Side chains at the interface of a minibinder and a DUF4157 protein

The starting design is a 68-residue minibinder that lays a pair of strands and the faces of its first and third helices against a DUF4157 domain-containing protein from Rhodocyclales.

Target sequence: MDTELIAWLLAFASSVSGLQAQAPEDLPPIVRLTPADLRQQVCPERPAECVGIAAYFDIPHYRILIDARLDLSQPAYHSYLLHEFVHVLQFRRYGPGLFARCEDTLRHEALAYRVQNAYLRRQGVLLRVGAALAAIARCKAEDDSEDGDHDQLTVEPQAPRRYGLN

Starting design: MERSLIIQGFKIKVPEDVFKIAVKLVELVENGKYEDYKKELEEAIKKADEKGMKQLKVIVQNIKENLI

The predicted pose of the binder on its target:
């Protein structure tokens, strides 16, 4: 992993997000996993329910998990790492419960996607990630028990994983 | 009925038909069946466009962005 690239991406994340800067040496370890291992780590009970995960900030173990097949020499794939760097900065600001509430999750993911897409535009990459997902994701009203709507995505809060064993 | 998916920082509820498509796409990639994956992806996008299924379109697009 290129140390200069990491430092640049982290500084970019801080600048665009407005979150306080963090030294590159304080970043969580970056762990490359096979897609199957990545899903097993993120969704241990039902790995098949984890779809479309390229990177993940694993708060309980303070590490960034990435799909080992991502070619990090390409700007498009830098952007997935950059997305998780925003979550690291958010973790520093808000603590381990930053995804515990649905509305906080929507806000935090929207910021991470905004930073990611700003990087892609700066690099002249035509790829645009997560914007459509963030635009239709909604928190469910307390008394809404309807079946899923094809035009909206109802977001559920995610409890932090327990500390301790793997 | 609704099923849960975890997709790029969100845990979301989706209809059963959307869930089955999403899981199938991931299984094809994991098993190295990339030609079948491309075909299923194209059909899923076409279905989403023809039937106005915005959830399906967004989920399939996100899978494409993160697996290829």
């Amino acid at each position: 992993m290129d140390t200069e690239l990491i430092a640049w991406l982290l500084a970019f994340a801080s600048s665009v997000s407005g979150l306080q800067a963090q030294a590159p040496e304080d970043l969580p370890p970056i762990v490359r996993l096979t897609p199957a291992d990545l899903r097993q780590q993120v969704c241990p009970e039902r790995p098949a329910e984890c779809v479309g995960i390229a990177a993940y900030f694993d708060i309980p173990h303070y590490r960034i998990l990435i799909d080992a097949r991502l070619d990090l020499s390409q700007p498009a794939y830098h952007s997935y790492l950059l997305h998780e760097f925003v979550h690291v900065l958010q973790f520093r600001r808000y603590g381990p419960g930053l995804f515990a509430r649905c509305e906080d999750t929507l806000r935090h993911e929207a910021l991470a996607y905004r930073v990611q897409n700003a990087y892609l535009r700066r690099q002249g990459v035509l790829l645009r990630v997560g914007a459509a997902l963030a635009a239709i994701a909604r928190c469910k009203a307390e008394d809404d028990s309807e079946d899923g709507d094809h035009d909206q995505l109802t977001v559920e809060p995610q409890a932090p994983r327990r500390y301790g064993l793997n | 009925m609704e099923r849960s998916l975890i997709i790029q920082g969100f845990k979301i509820k989706v209809p059963e038909d959307v869930f089955k498509i999403a899981v199938k796409l991931v299984e094809l990639v994991e098993n190295g069946k990339y030609e079948d994956y491309k075909k299923e992806l194209e059909e899923a996008i076409k279905k989403a466009d023809e039937k106005g299924m915005k959830q399906l379109k967004v989920i399939v697009q996100n899978i494409k962005e993160n697996l290829i």

The binder's first strand pairs with the backbone of target E49 and V51 through I6. Its second strand pairs with target T154 and E156, and sets F10 among target T105, L106, E109, L133 and V155. On the first helix, binder E30 forms a salt bridge with target R39, while on the third, binder V58 rests against target A132, L133 and I136.

All structures and binding effects here are computed and would need testing by experiment. Each candidate is built from and compared with the current lead, initially the starting design. Replacements are always in the binder.

1. M53E puts an acid at a loop position where methionine has no lasting contact with the target. After this replacement, the binder is predicted to bind about as before, and the lead stays. Glutamate finds no steady partner either, which probably explains the tolerance.

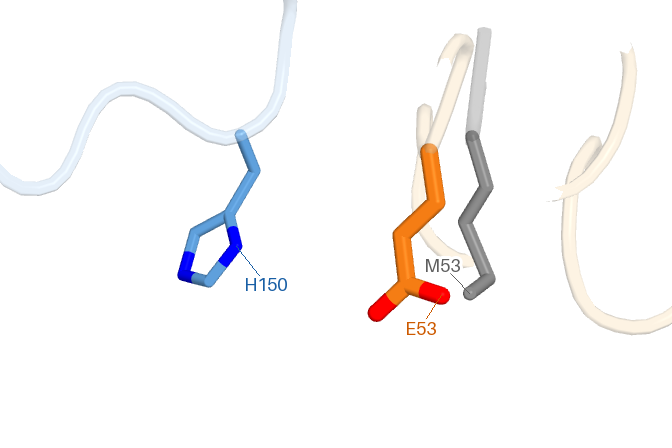
M53E near target H150, with the old side chain in gray, the new one in orange and the target in blue. The close-ups each come from a single predicted structure, whose polar contacts are dashed; some don't hold up in repeat predictions, and the text doesn't count them.

2. F19I, E30A and L67F come together. On the first helix, F19 grazes target E49 and E30 pairs with target R39, while L67 in the tail brushes target R69. The predicted outcome for binding is a decline. No reliable bound arrangement emerges. Alanine cannot keep the salt bridge, a plausible cost, but the replacements cannot be judged separately.

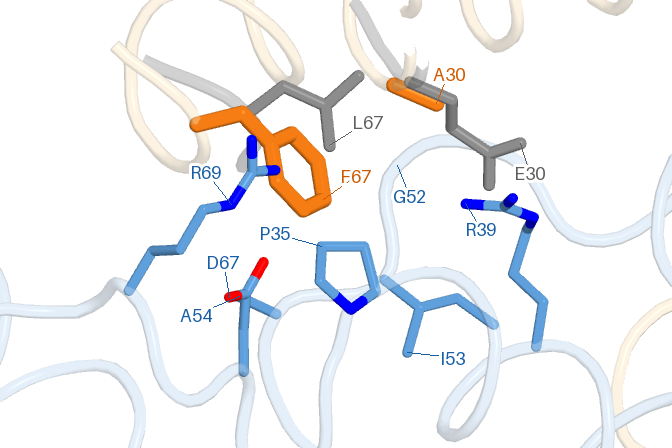
E30A and L67F overlaid on the earlier design's pose, near target P35, R39, D67 and R69.

3. Q8R, K11R and V14K place basic side chains in the strand pair and its connecting loop. Q8 lies lightly against target H83, E84, E109, Y113 and others, K11 makes backbone and ionic bonds to target E156, and V14 skims target L153. Binding is expected to be impaired. The candidate cannot be placed with confidence, perhaps because the added bulk and charge disturb the hairpin.

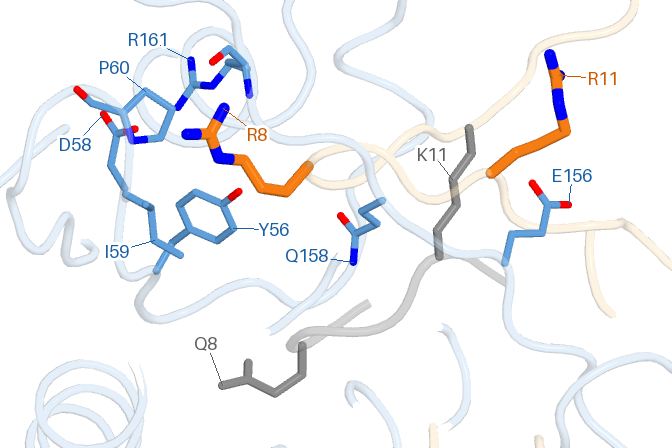
Q8R and K11R overlaid on the earlier design's pose, near target Y56, D58, E156 and Q158.

4. V18F enlarges a first-helix residue that has no regular target partner. After this replacement, the binder is predicted to bind more loosely. Its position on the target becomes uncertain. No direct contact explains this, though the ring may crowd the binder's own fold.

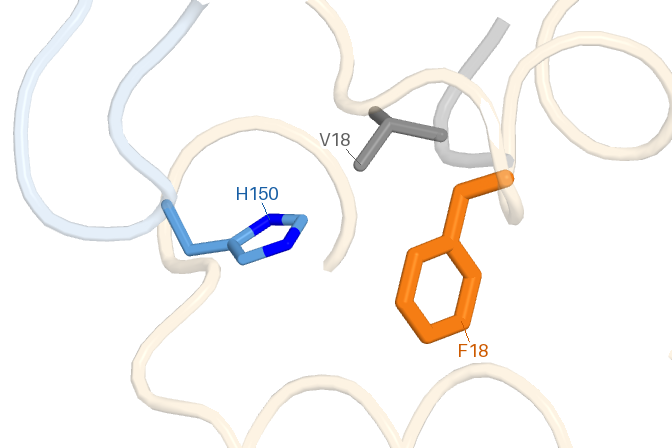
V18F overlaid on the earlier design's pose, with target H150.

5. A22Y puts a large aromatic residue on the first helix, where alanine only just reaches target V51. The computed outcome is a large improvement, and this candidate becomes the current lead. Y22 both lies against target V51 and hydrogen-bonds to its backbone. The binder shifts, and its I6 trades target C43 and C50 for I53 and Q158. Tyrosine probably suits this target loop because it offers a ring to the nonpolar side chain and a hydroxyl to the exposed backbone.

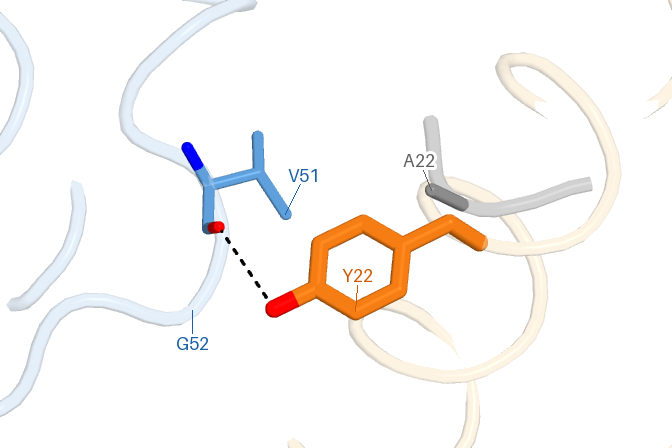
A22Y beside target V51 and G52.

6. Q8V, E30M and E65V make polar positions nonpolar. Q8 now sits among target Y113, G130, A132 and L133, bonding to the L133 backbone. E30 meets target P35, R39 and R69, and E65 on the third helix bonds to the backbone of target G130, A131 and A132. Modelled binding is greatly impaired. The binder shifts, with V8 against target E109 and Y113, M30 against target D67 and R69, and V65 hardly reaching target L127. The new packing apparently cannot repay the lost hydrogen bonds and salt bridge.

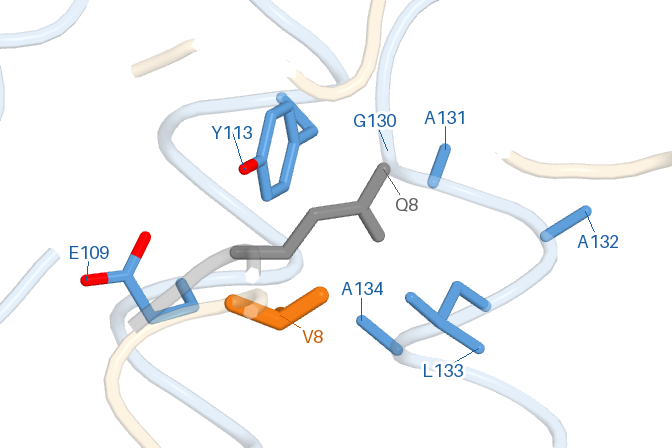
Q8V among target E109, Y113 and G130 through A134.

7. G9M, Y22W and V58A are combined. G9 in the hairpin loop shares a backbone hydrogen bond with target Q158, Y22 holds target V51, and V58 contacts target A132, L133, I136 and L153. After these replacements, the binder is expected to bind far more loosely. No dependable complex results. A crowded turn, the missing tyrosine hydroxyl and a gap left by alanine could each contribute.

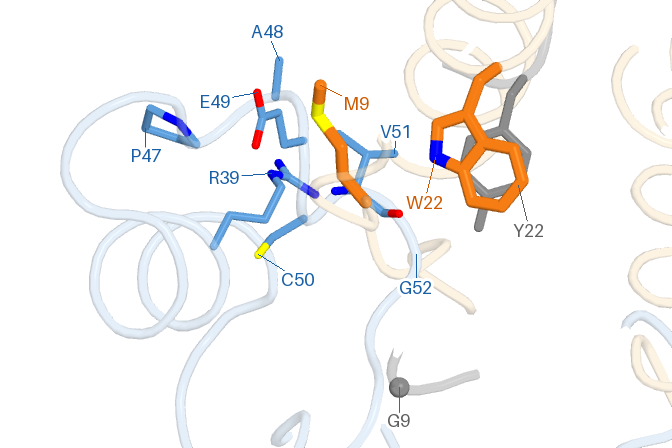
G9M and Y22W overlaid on the earlier design's pose, with target R39 and P47 through G52.

8. I6F places a ring on the first strand, where isoleucine bonds to the backbone of target E49 and touches target E49, I53 and Q158. The predicted outcome is a decline. F6 keeps the backbone bond and meets target V42, C50, I53 and Y56, but binder Q8 loses its packing with target G130 and A132 and its bond to L133. Seating the ring this way may pull the neighboring loop out of place.

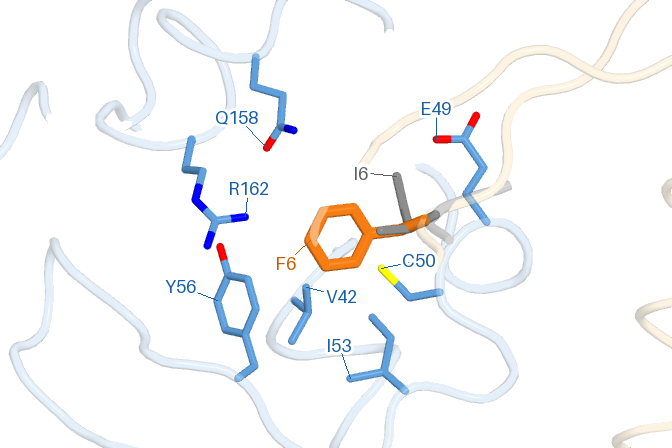
I6F among target V42, E49, C50, I53 and Y56.

9. I7L, Y22V and K54Y span the first strand and two helices. I7 has a glancing contact with target L133, and Y22 bonds to target V51. K54 lies along target D151 and L153 and bonds to the backbone of target H150 and Q152. Binding is predicted to be severely impaired, with no trustworthy placement. Valine lacks the reach and hydroxyl of tyrosine, a likely cost, although the other replacements may matter too.

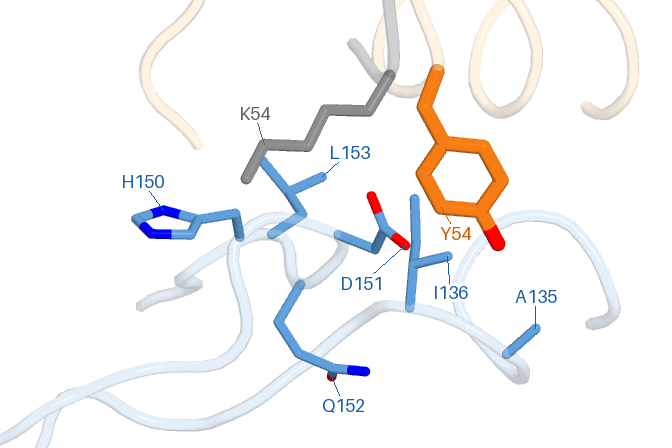
K54Y overlaid on the earlier design's pose, near target I136 and H150 through L153.

10. K54I alone exchanges that third-helix lysine, with its bonds to the backbone of target H150 and Q152, for a branched hydrocarbon. After this replacement, the binder is predicted to bind tighter, and it becomes the current lead, carrying Y22 and I54. Isoleucine nestles against target I136, D151 and Q152. Nonpolar contact with target I136 may more than offset the lost hydrogen bonds.

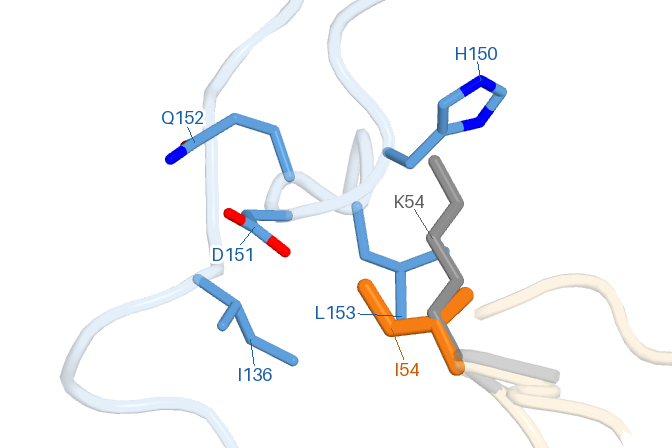
K54I beside target I136 and H150 through L153.

11. L5I, V26T and V58P are made together. L5 on the first strand brushes target A48 and E49, V26 on the first helix covers target V51 and G52, and V58 rests on target L133. The computed outcome is a steep decline. The binder has no well-defined position on the target. Proline tends to break helices and threonine adds polarity to a nonpolar contact, but neither effect is isolated.

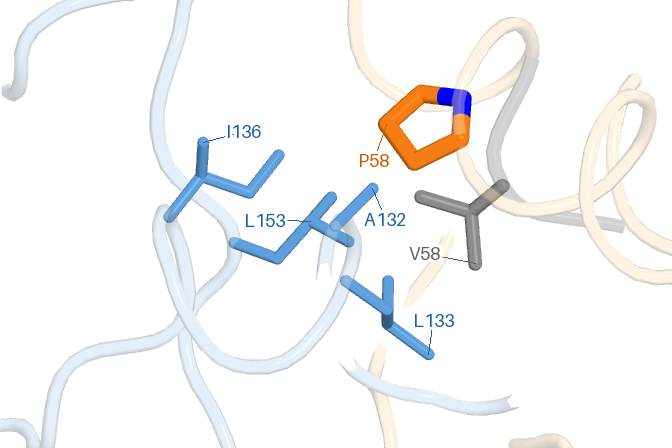
V58P with target A132, L133, I136 and L153.

12. I6Y, Q8P and I54K alter the hairpin and third helix. I6 touches target I53 and Q158, Q8 bonds to the target L133 backbone, and I54 meets target I136, D151 and Q152. Binding is expected to be strongly impaired. In a shifted pose, Y6 contacts target C50 and I53, the P8 backbone bonds to target Y113, and K54 forms a salt bridge with target D151. Proline cannot reproduce glutamine's side-chain bonding, which may be part of the cost.

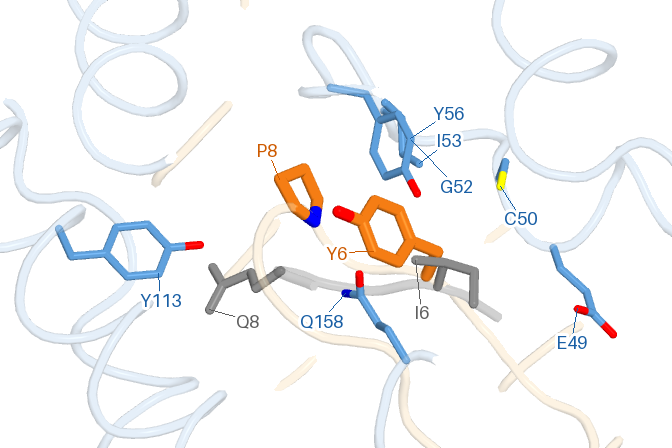
I6Y and Q8P with target E49, C50, I53 and Y113.

13. I6F, F10I and I54K are combined. I6 lies against target I53 and Q158, F10 against target T105, L106, L133 and V155, and I54 against target I136, D151 and Q152. After these replacements, the binder is modelled as binding more loosely. The smaller I10 loses target T105, and K54 keeps only target D151. F6 again reaches target V42 and Y56 while binder Q8 lets go of target G130, A132 and L133, so the problem suspected in candidate 8 may recur.

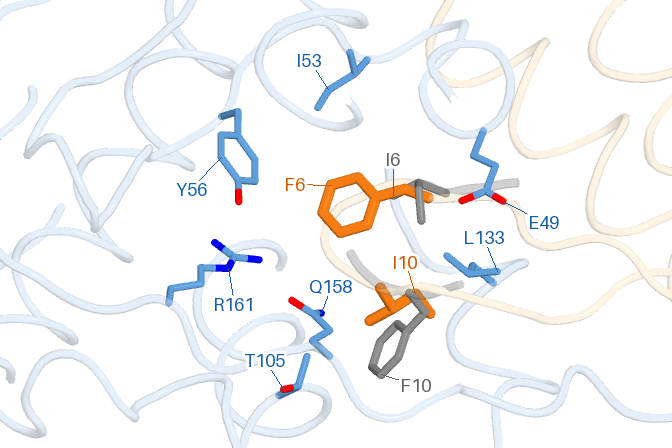
F10I and I6F with target I53, Y56, T105 and L133.

14. I54L moves the branch point of the side chain facing target I136, D151 and Q152. The predicted outcome is essentially no change, and the lead keeps I54. Leucine still reaches target I136 and Q152, suggesting that the exact hydrocarbon shape matters little here.

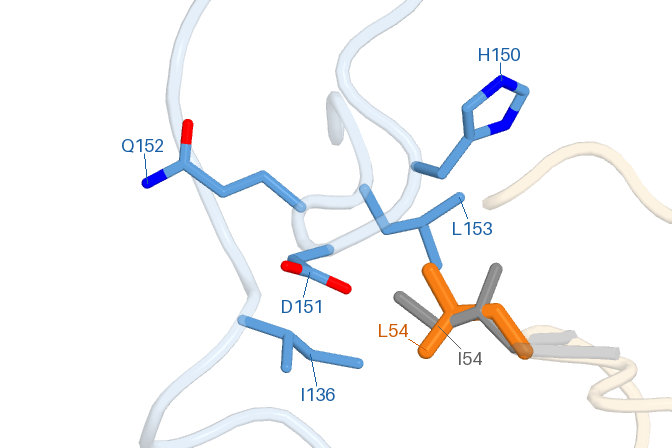
I54L beside target I136, D151 and Q152.

15. I68Y enlarges the binder's C-terminal residue, which makes only faint contact with target Y77. Computed binding is greatly impaired. Tyrosine finds no stable partner, and binder I12 loses target V155, although other contacts form elsewhere. These changes do not readily explain so large a drop.

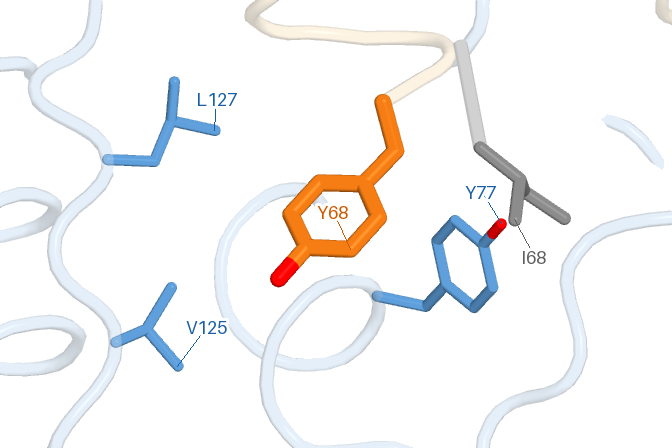
I68Y with target Y77, V125 and L127.

16. G9T adds a side chain to the hairpin loop, where glycine now just skims target T105, E109 and Q158. After this replacement, the binder is predicted to bind far more loosely. T9 touches target F99 and hydrogen-bonds to target E109 and Q158, but binder Q8 loses its packing with target Y113, G130 and A132. Glycine probably permits a turn shape that seats Q8, so a residue can gain contacts at its neighbor's expense.

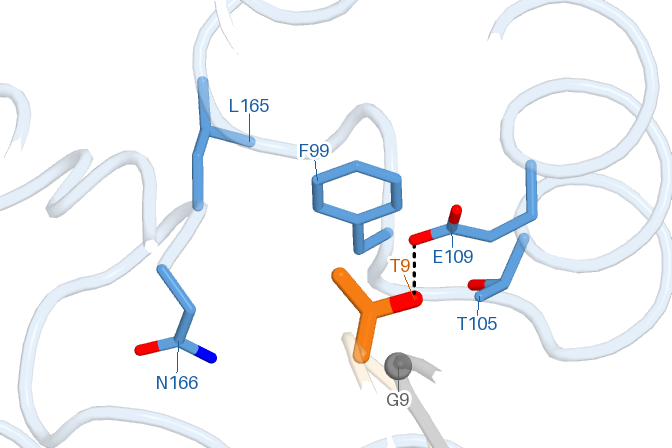
G9T near target F99, T105 and E109.

17. E65D shortens the acid that runs along target V129 through A131 and bonds to the backbone of target G130, A131 and A132. The expected outcome is a large decline. Aspartate touches target L127 and V129 but makes none of those bonds, and binder Q8 also loses its bond to target L133. Since the charge is unchanged, reach is probably what matters: glutamate's extra methylene brings its carboxylate to the loop's backbone amides.

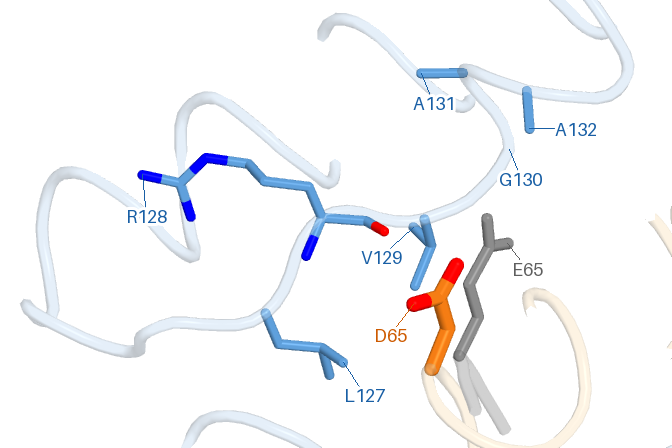
E65D beside target L127 through A132.

18. I6F, V29R and I54K come together. I6 contacts target E49, I53 and Q158, V29 on the first helix grazes target R69, and I54 meets target I136, D151 and Q152. Binding is predicted to be improved, and this candidate becomes the current lead. F6 now lies against target C43, E49, C50 and Q158, and binder Q8 stays seated. K54 combines contact with target I136 and bonds to the backbone of target H150 and Q152. R29 itself scarcely reaches target R69, but binder I68 settles against target A54, D67 and R69. Arginine may act indirectly through the tail, though it is never tested alone and the gain belongs to the combination.

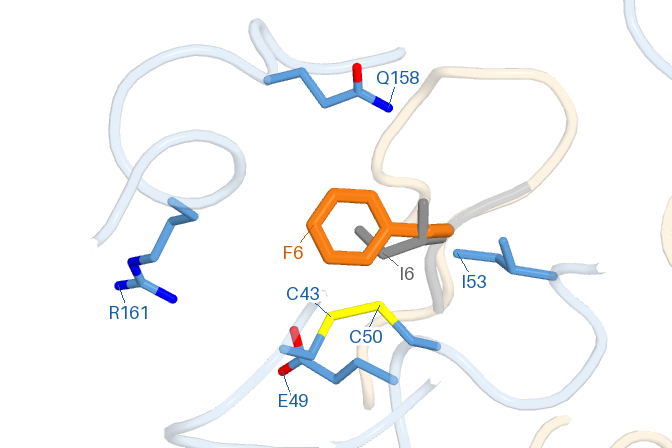
I6F among target C43, E49, C50 and Q158.

19. F6L substitutes an aliphatic side chain for the ring lying against target C43, E49, C50 and Q158. After this replacement, the binder is expected to bind much as before, and the lead keeps F6. Leucine preserves the backbone bond to target E49 and contacts target C50 and I53, so an aromatic ring seems unnecessary in this setting.

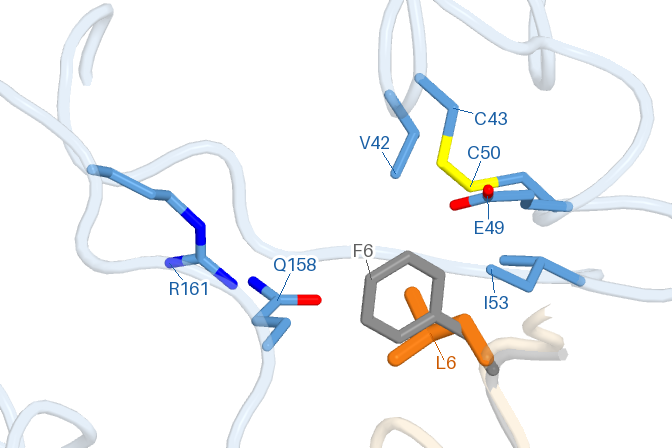
F6L among target C43, E49, C50, I53 and Q158.

The best design overall is candidate 18, which is predicted to bind far better than the start and has a confidently modelled interface. It carries I6F, A22Y and V29R, with position 54 back at its original lysine.

Final design: MERSLFIQGFKIKVPEDVFKIYVKLVELRENGKYEDYKKELEEAIKKADEKGMKQLKVIVQNIKENLI

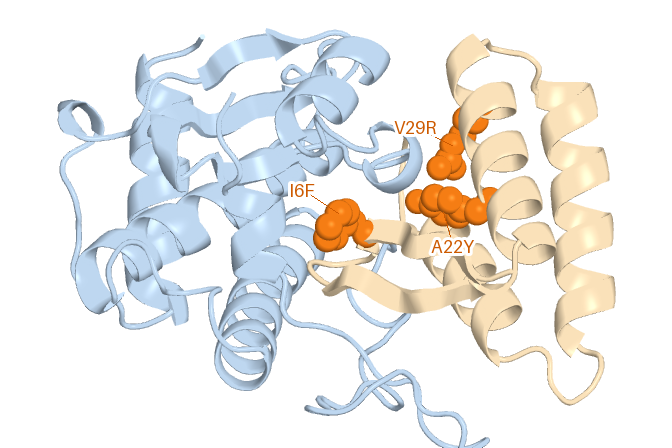
The whole final complex, with the target in pale blue, the binder in pale orange and the side chains that differ from the start as orange spheres.

The predictions favor a binder whose side chains hydrogen-bond to the backbone of this target's loops. Tyrosine at binder position 22 serves target V51, glutamine at 8 serves target L133, and glutamate at 65 has the length to reach target G130 through A132. Glycine at 9 appears to keep the glutamine in place.

Around these bonds, the predictions favor nonpolar packing, with binder F10 against target L106, L133 and V155, binder V58 against target L133, and binder V26 against target V51. In the final tail, binder L67 covers target Y77 and Y80, and binder I68 covers target A54 and R69. Position 54 accepts isoleucine or leucine against target I136, or a lysine that reaches it while bonding to the nearby backbone. Position 6 suits a hydrophobic residue paired with the backbone of target E49, with phenylalanine favored only in a setting where binder Q8 stays seated.

The single replacements to avoid, by these predictions, are aspartate at 65, threonine at 9, phenylalanine at 18 and tyrosine at 68. Proline at 8 or 58, removal of Y22 and loss of the salt bridge from binder E30 to target R39 also look unfavorable, although that evidence comes only from combined replacements.